Researcher: This site on the TlpA family protein disulfide reductase from Maribacter litopenaei mixes greasy side chains, charges and backbone groups. A nanobody must cover the first while compensating the others for any water it displaces.

The target is: MTWEENGERKSLSSLSGASKYLLIFWSSTCSHCLNEIPGLYDELKNIKDTEVLAVGLEDGLENWKKTIPRLADFHHAIALEKWDSPYVQTFAIQQTPTYFILDENKRILDRPESAEKVLEYLKKH

The starting nanobody is: QVQLVESGGGSVQAGGSLRLSCAASGNTNTIAAIGWFRQAPGKEREGVAALSFISDRTYYADSVKGRFTVSLDNAKNTVYLQMNSLKPEDTALYYCAALRYVFLLDYLDPESYSYWGQGTQVTVSA

Predicted structure:
């Protein structure tokens, strides 16, 4: 999966320098996402050595572009096919938000069911 | 489904200018970028310029930097390619294309693009 930052193409595989990565599948039109993710974003400021990639499952750019400045410290990618995106099949995503915690080699360590469980995992390990 | 129509091609003397238009219609809210490509006789199609709707950034092939400019008119759903200081080697059939599949995000690679216009001819004489 790839995205652009500051004019450069980035990929999940090319991210480096952190021991853990948090992958968030969400939507800017999903009310549960909007209730949960801003609080997680604020709490993640107290967590060391974890980088976050947020992947928007969207059917348009406008609402996503309005929302992501609130989450400016995350990396942001977008899947404009929403539920038809290849990511949905590859990661077996059934709902948003969906969280994955990855190791430094991008292998899945855990799939916490909530922002609270994400924080619990990252604080313990 | 997206439909793309190019216009504005023609013949011009070296050093001249042309502006190409790419009008998009259909389900355009899922387009991530519009790219301009060209194909000269006997050559492969190559990327010229692109506008990302994700980042609002523009991209240019080295051969056209400083001479070509891509821009957007939101009111008309139209992307423009302004071509200045034209050279005979710019002679080609010019296409616009729409990038939708963000999994293959390379703005100047024709393999990244899903929808294509019919092309408009640009001929630059010495």
């Amino acid at each position: 999966m790839t995205w652009e930052e500051n004019g450069e193409r980035k990929s999940l595989s090319s991210l480096s320098g952190a021991s853990k990565y948090l992958l968030i599948f969400w939507s800017s039109t999903c009310s549960h996402c909007l209730n949960e993710i801003p609080g997680l974003y604020d709490e993640l400021k107290n967590i060391k050595d974890t980088e976050v990639l947020a992947v928007g499952l969207e059917d348009g750019l406008e609402n996503w572009k309005k929302t992501i400045p609130r989450l400016a410290d995350f990396h942001h990618a977008i899947a404009l096919e929403k539920w038809d995106s290849p990511y949905v099949q590859t990661f077996a995503i059934q709902q948003t938000p969906t969280y994955f915690i990855l190791d430094e080699n991008k292998r899945i360590l855990d799939r916490p069911e909530s922002a609270e469980k994400v924080l619990e995992y990252l604080k313990k390990h | 489904q997206v439909q793309l129509v190019e216009s504005g091609g023609g013949s011009v003397q070296a050093g001249g200018s042309l502006r190409l238009s790419c009008a998009a219609s259909g389900n355009t809210n899922t387009i991530a970028a519009i790219g301009w490509f060209r194909q000269a006789p006997g050559k492969e199609r190559e990327g010229v310029a692109a506008l990302s709707f994700i980042s609002d950034r523009t991209y240019y092939a080295d051969s056209v930097k400083g001479r070509f400019t891509v821009s957007l008119d939101n009111a008309k759903n139209t992307v423009y390619l302004q071509m200045n200081s034209l050279k005979p080697e710019d002679t080609a059939l010019y296409y616009c294309a729409a990038l939708r599949y963000v999994f293959l995000l390379d703005y100047l690679d024709p393999e990244s693009y899903s929808y294509w216009g019919q092309g408009t001819q640009v001929t630059v004489s010495a």

Modeller: Structures and binding effects here are all predicted; no binder has been made or tested. Numbering is sequential along each chain, not an antibody scheme. Each design modifies the reference, the best binder so far.

Researcher: In CDR3, V102 rests against target I78, and its backbone hydrogen-bonds to target T2. If the reference acquires V102T, which direction would binding move?

Modeller: Upward, most likely, so T102 is carried forward. It contacts target I78 and L80, hydrogen-bonds to the I78 backbone, and bonds through its own backbone to target E81. Threonine probably suits this spot by adding a hydroxyl to valine's shape.

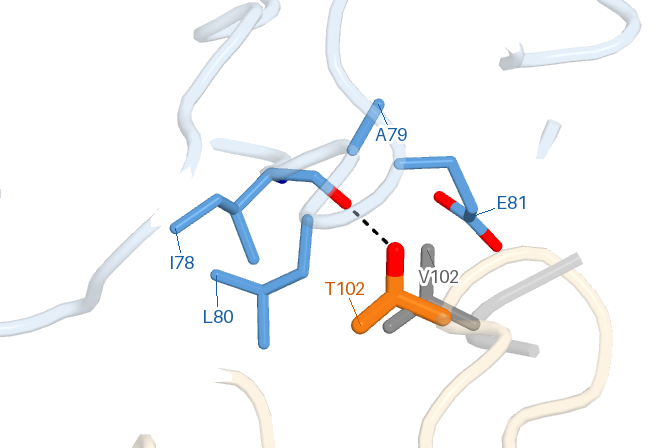
V102T, old side chain gray and new orange, with target I78, A79, L80 and E81 in blue. In every panel, a dashed line is a polar contact in that particular model; the text counts only contacts that most of the models share.

Researcher: CDR2's I54 lies against target W64 and I78; CDR3's L105 contacts target W3 and R9. With I54V and L105D, do we lose affinity?

Modeller: Yes, predicted affinity falls sharply, and no reliable binding arrangement emerges. Both replacements remove hydrophobic surface, so either could be responsible.

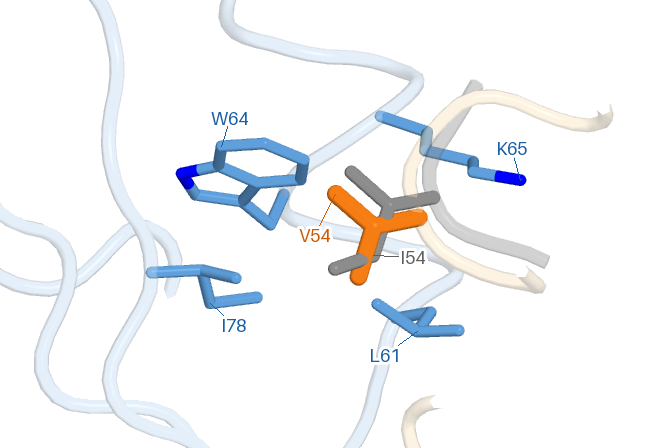
I54V with target L61, W64, K65 and I78.

Researcher: In CDR2, S55 and Y59 hydrogen-bond to target E4. Does binding get worse or better with S55A and Y59N?

Modeller: Worse, most likely. Those bonds disappear, as does the salt bridge from binder D106 to target R9. New contacts, including a salt bridge from binder R57 to target E4, apparently cannot compensate.

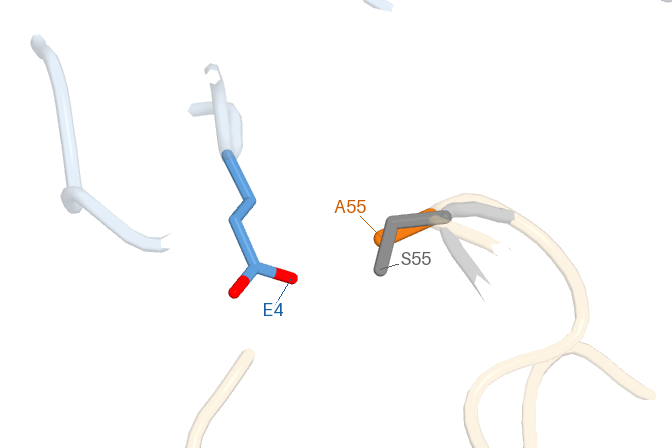
S55A with target E4.

Researcher: The backbone of CDR2's F53 bonds to target K65, while T102 engages target I78, L80 and E81. Where would F53W with T102V move binding?

Modeller: Far downward, most likely, leaving the complex uncertain. Reverting to valine removes a favorable hydroxyl, and the bulkier tryptophan may cost something too.

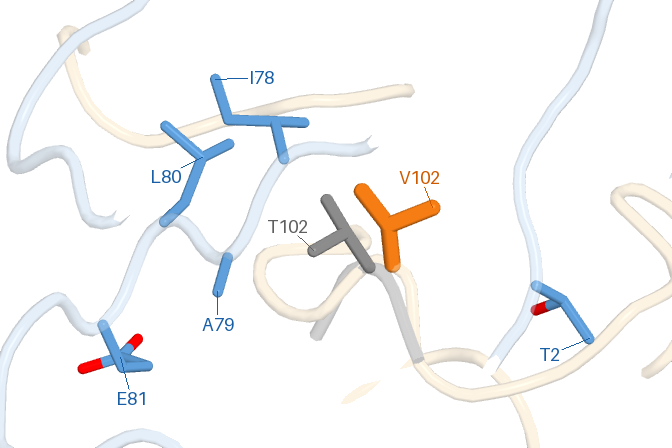
T102V with target T2 and I78 through E81.

Researcher: CDR2's S52 grazes target E4, and CDR3's D106 forms a salt bridge with target R9. If we make S52I and D106N, do we lose affinity?

Modeller: Yes, a large loss is predicted, with no dependable placement. Isoleucine may crowd the target's carboxylate, while neutral asparagine cannot preserve the charge pair.

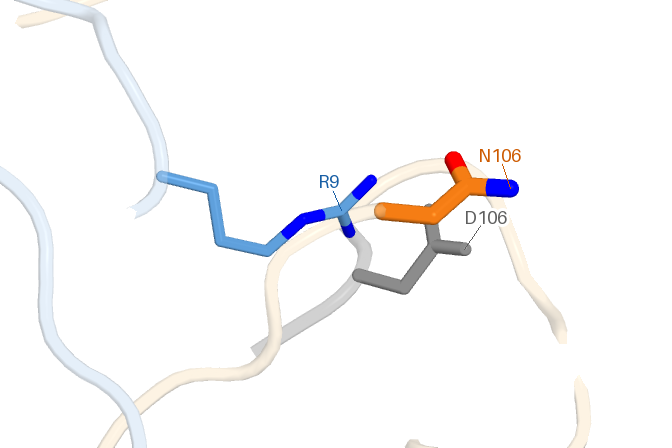
D106N laid onto the reference pose, with target R9.

Researcher: CDR3's Y107 hydrogen-bonds to target E4, and F53 to target K65. Is binding worse or better with F53W and Y107N?

Modeller: Much worse, most likely, and the contacts are unresolved. Asparagine may be too short to replace tyrosine. F53W again comes paired, so its share is unknown.

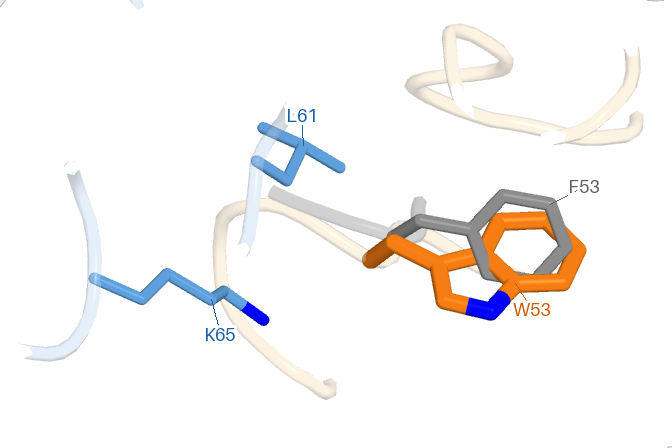
F53W with target L61 and K65.

Researcher: In CDR3, F103 touches target P86 and bonds through its backbone to target T2; L104 has no consistent partner. Which way would F103L and L104D move binding?

Modeller: Upward, most likely, and both join the reference. L103 nestles among target M1, I78, A79 and Y87. D104 hydrogen-bonds to target Y87 and the T2 backbone. Leucine may fit this hydrophobic patch better while aspartate satisfies nearby donors, but their contributions cannot be separated.

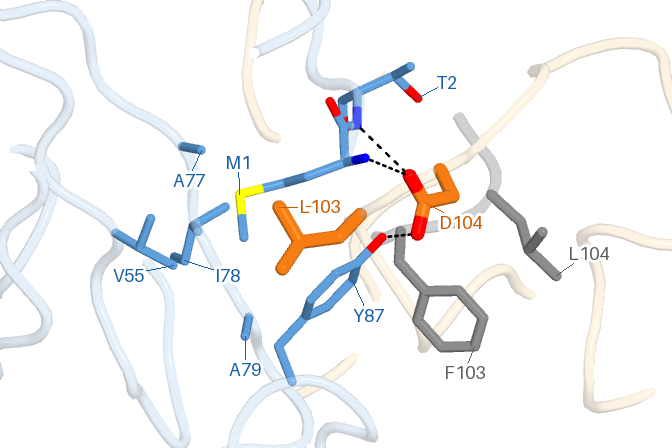
F103L and L104D with target residues including M1, T2, I78, A79 and Y87.

Researcher: CDR1's I31 brushes target L61 and L80, and F53 still bonds to target K65. Do I31H and F53L cost affinity?

Modeller: Yes, predicted affinity falls. H31 remains peripheral, L53 keeps the backbone bond, and binder N29 even gains contacts with target G60 and L61. The contacts do not explain this loss.

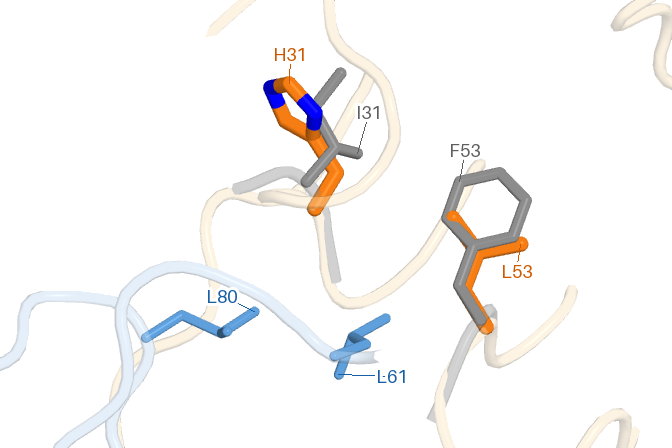
F53L and I31H with target L61 and L80.

Researcher: CDR3's Y101 leans on target E81, and Y107 both touches and hydrogen-bonds to target E4. Does binding get worse or better with Y101L and Y107L?

Modeller: Worse, most likely. The leucines scarcely reach those glutamates, and binder I54 loses its backbone bond to target K65. Tyrosine's reach and polar tip probably suit these acidic neighbors better.

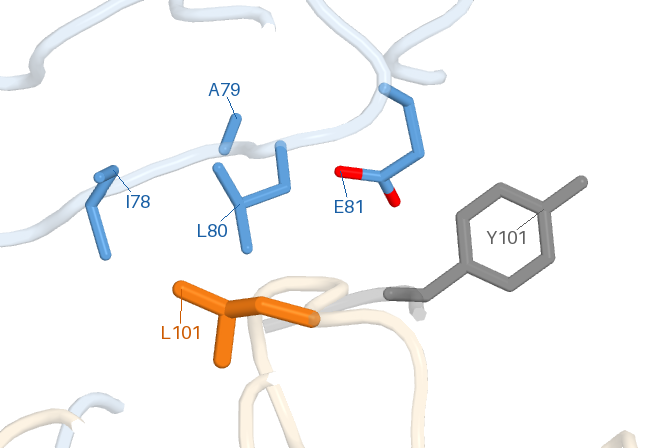
Y101L with target I78 through E81.

Researcher: CDR1's A32 skims target L80, while F53 has its backbone bond to target K65. If the reference acquires A32M and F53D, where does binding go?

Modeller: Steeply downward, most likely, with no trustworthy pose. A nearby lysine does not guarantee that an acid helps. Losing the aromatic ring or accommodating the longer methionine could disturb the loops.

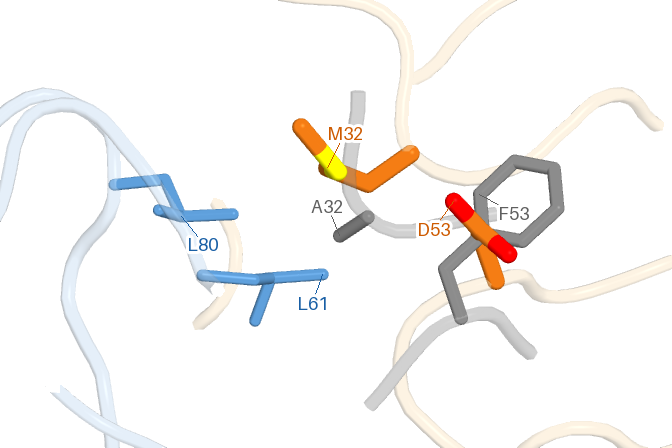
F53D and A32M with target L61 and L80.

Researcher: CDR1's T30 lightly touches target D59 and L80; I54 contacts target W64, I78 and K65. With T30I and I54D, do we lose affinity?

Modeller: Yes, predicted affinity drops greatly, and the binder's position becomes unclear. Burying a charge against tryptophan and isoleucine is a plausible cause, although T30I may contribute.

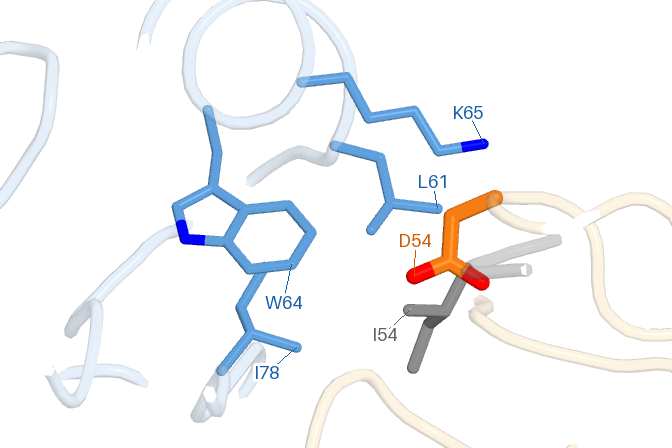
I54D laid onto the reference pose, with target L61, W64, K65 and I78.

Researcher: I54 and T102 both lie against target I78, and T102 bonds to the target backbone at I78 and L80. Is binding worse or better with I54F and T102H?

Modeller: Far worse, most likely, without a convincing complex. Both replacements put rings where compact, branched side chains sit, which suggests crowding.

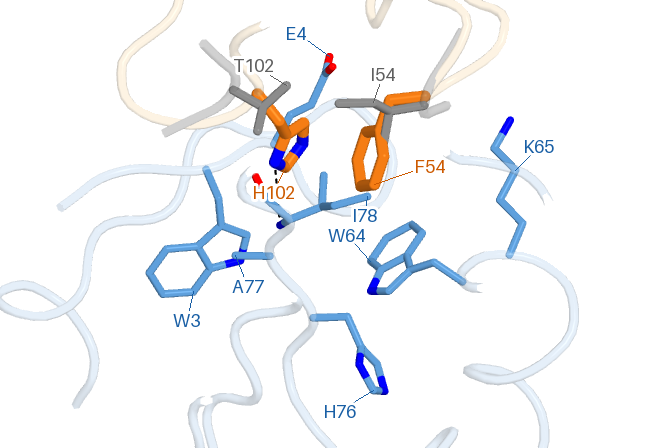
T102H and I54F with target residues including W3, W64, K65 and I78.

Researcher: CDR1's N29 grazes target D59, G60 and L61, and Y101 rests on target E81. Which direction would N29Y and Y101H move binding?

Modeller: Downward, most likely. Y29 makes only glancing contact. H101 adds a hydrogen bond to target E81, but binder L103 loses contact with target A79. The new bond may not repay the poorer packing.

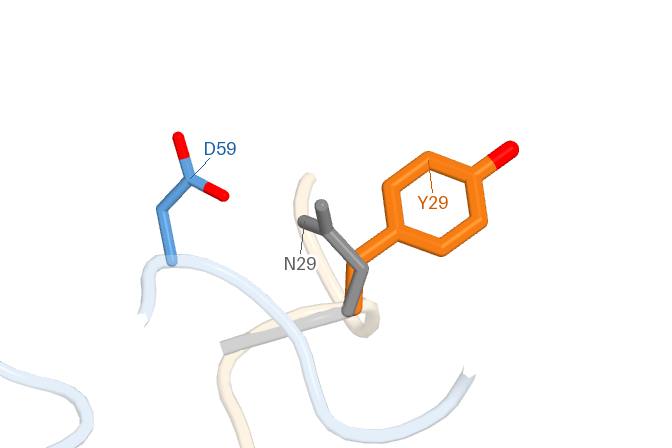
N29Y with target D59.

Researcher: S55 hydrogen-bonds to target E4. If we make S55G alone, do we lose affinity?

Modeller: Yes, predicted affinity falls. The bond vanishes, and binder L103 slips off target M1. The earlier alanine also lacks a hydroxyl, so that group probably matters, though glycine may additionally loosen the loop.

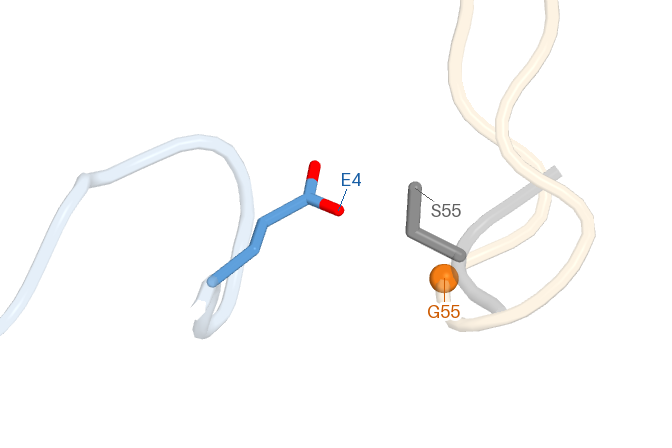
S55G with target E4.

Researcher: CDR2's R57 lies against target G7, and L105 bonds through its backbone to target R9. Does binding get worse or better with R57T and L105V?

Modeller: Much better, most likely, and both are carried forward. T57 still touches target G7, while V105 only brushes target T2 and R9. Binder I54 now reaches target E4, and binder Y59 switches its hydrogen bond from E4 to the G7 backbone. Smaller side chains may let the loops settle, but binder T102 and L103 lose some packing, and the contacts hardly explain so large a gain.

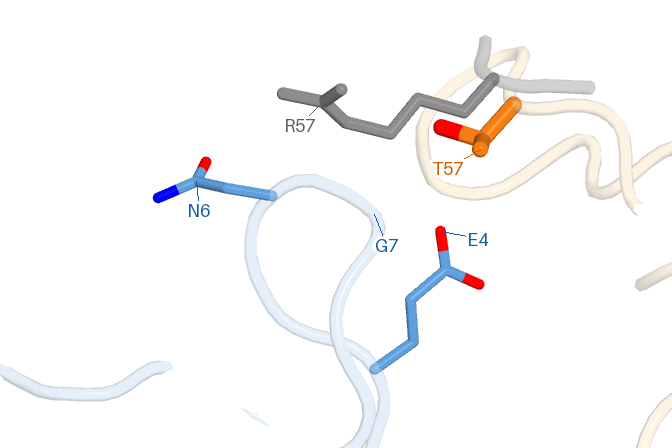
R57T with target E4, N6 and G7.

Researcher: T102 hydrogen-bonds to target I78, L80 and E81; D104 engages target M1, T2 and Y87. Where would T102V with D104G move binding?

Modeller: Far downward, most likely. V102 retains only its packing against target I78, and G104 only its backbone bonds to target T2. Binder R100 also loses its salt bridge to target D84. Removing both polar side chains probably undoes much of CDR3's anchoring.

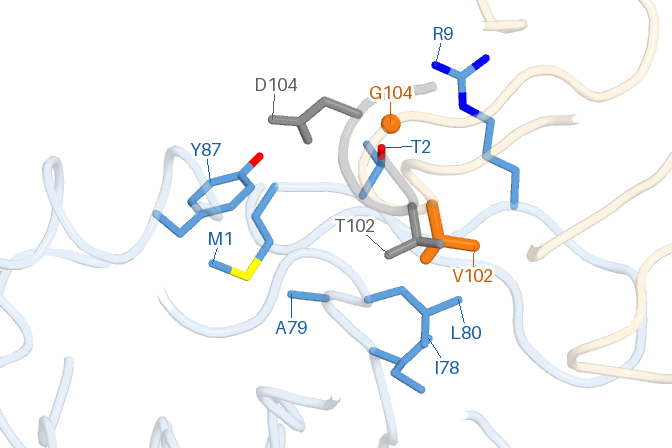
T102V and D104G with target residues including M1, T2, I78, L80 and Y87.

Researcher: Which design is best overall?

Modeller: The one carrying R57T, V102T, F103L, L104D and L105V. It is predicted to bind far better than the start, with a confidently modelled interface.

Its sequence is: QVQLVESGGGSVQAGGSLRLSCAASGNTNTIAAIGWFRQAPGKEREGVAALSFISDTTYYADSVKGRFTVSLDNAKNTVYLQMNSLKPEDTALYYCAALRYTLDVDYLDPESYSYWGQGTQVTVSA

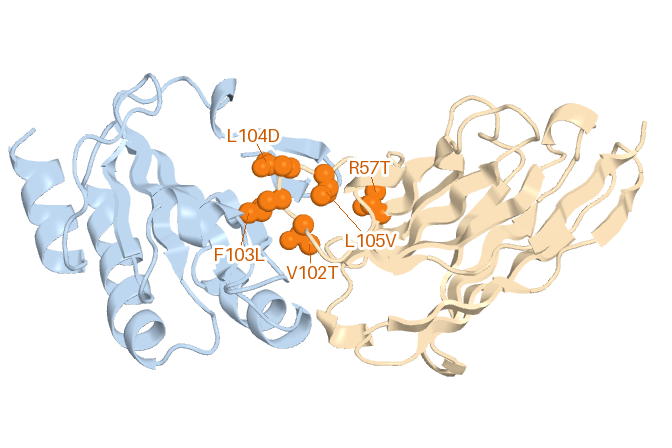
The final complex, target pale blue and binder pale orange, with side chains that differ from the start as orange spheres.

Researcher: What does this target want from a binder?

Modeller: The predictions favor an interface carried by CDR2 and CDR3. In CDR3, they favor a compact hydroxyl-bearing residue at 102 for the target backbone at I78 and L80, leucine at 103 against target A79 and Y87, and aspartate at 104 for target T2 and Y87. Tyrosines at 101 and 107 meet target E81 and E4, and binder R100 pairs with target D84.

In CDR2, they favor keeping phenylalanine at 53, isoleucine at 54 against target W64 and I78, and serines at 52 and 55 for target E4. The smaller binder residues T57 and V105 are favored together. Only positions 102 and 55 are changed alone, so the other preferences are less certain.

The predictions argue against stripping hydrogen-bond donors from around target E4, changing the size or charge at binder position 54, and trading the hydroxyl at 102 for a methyl group or a ring.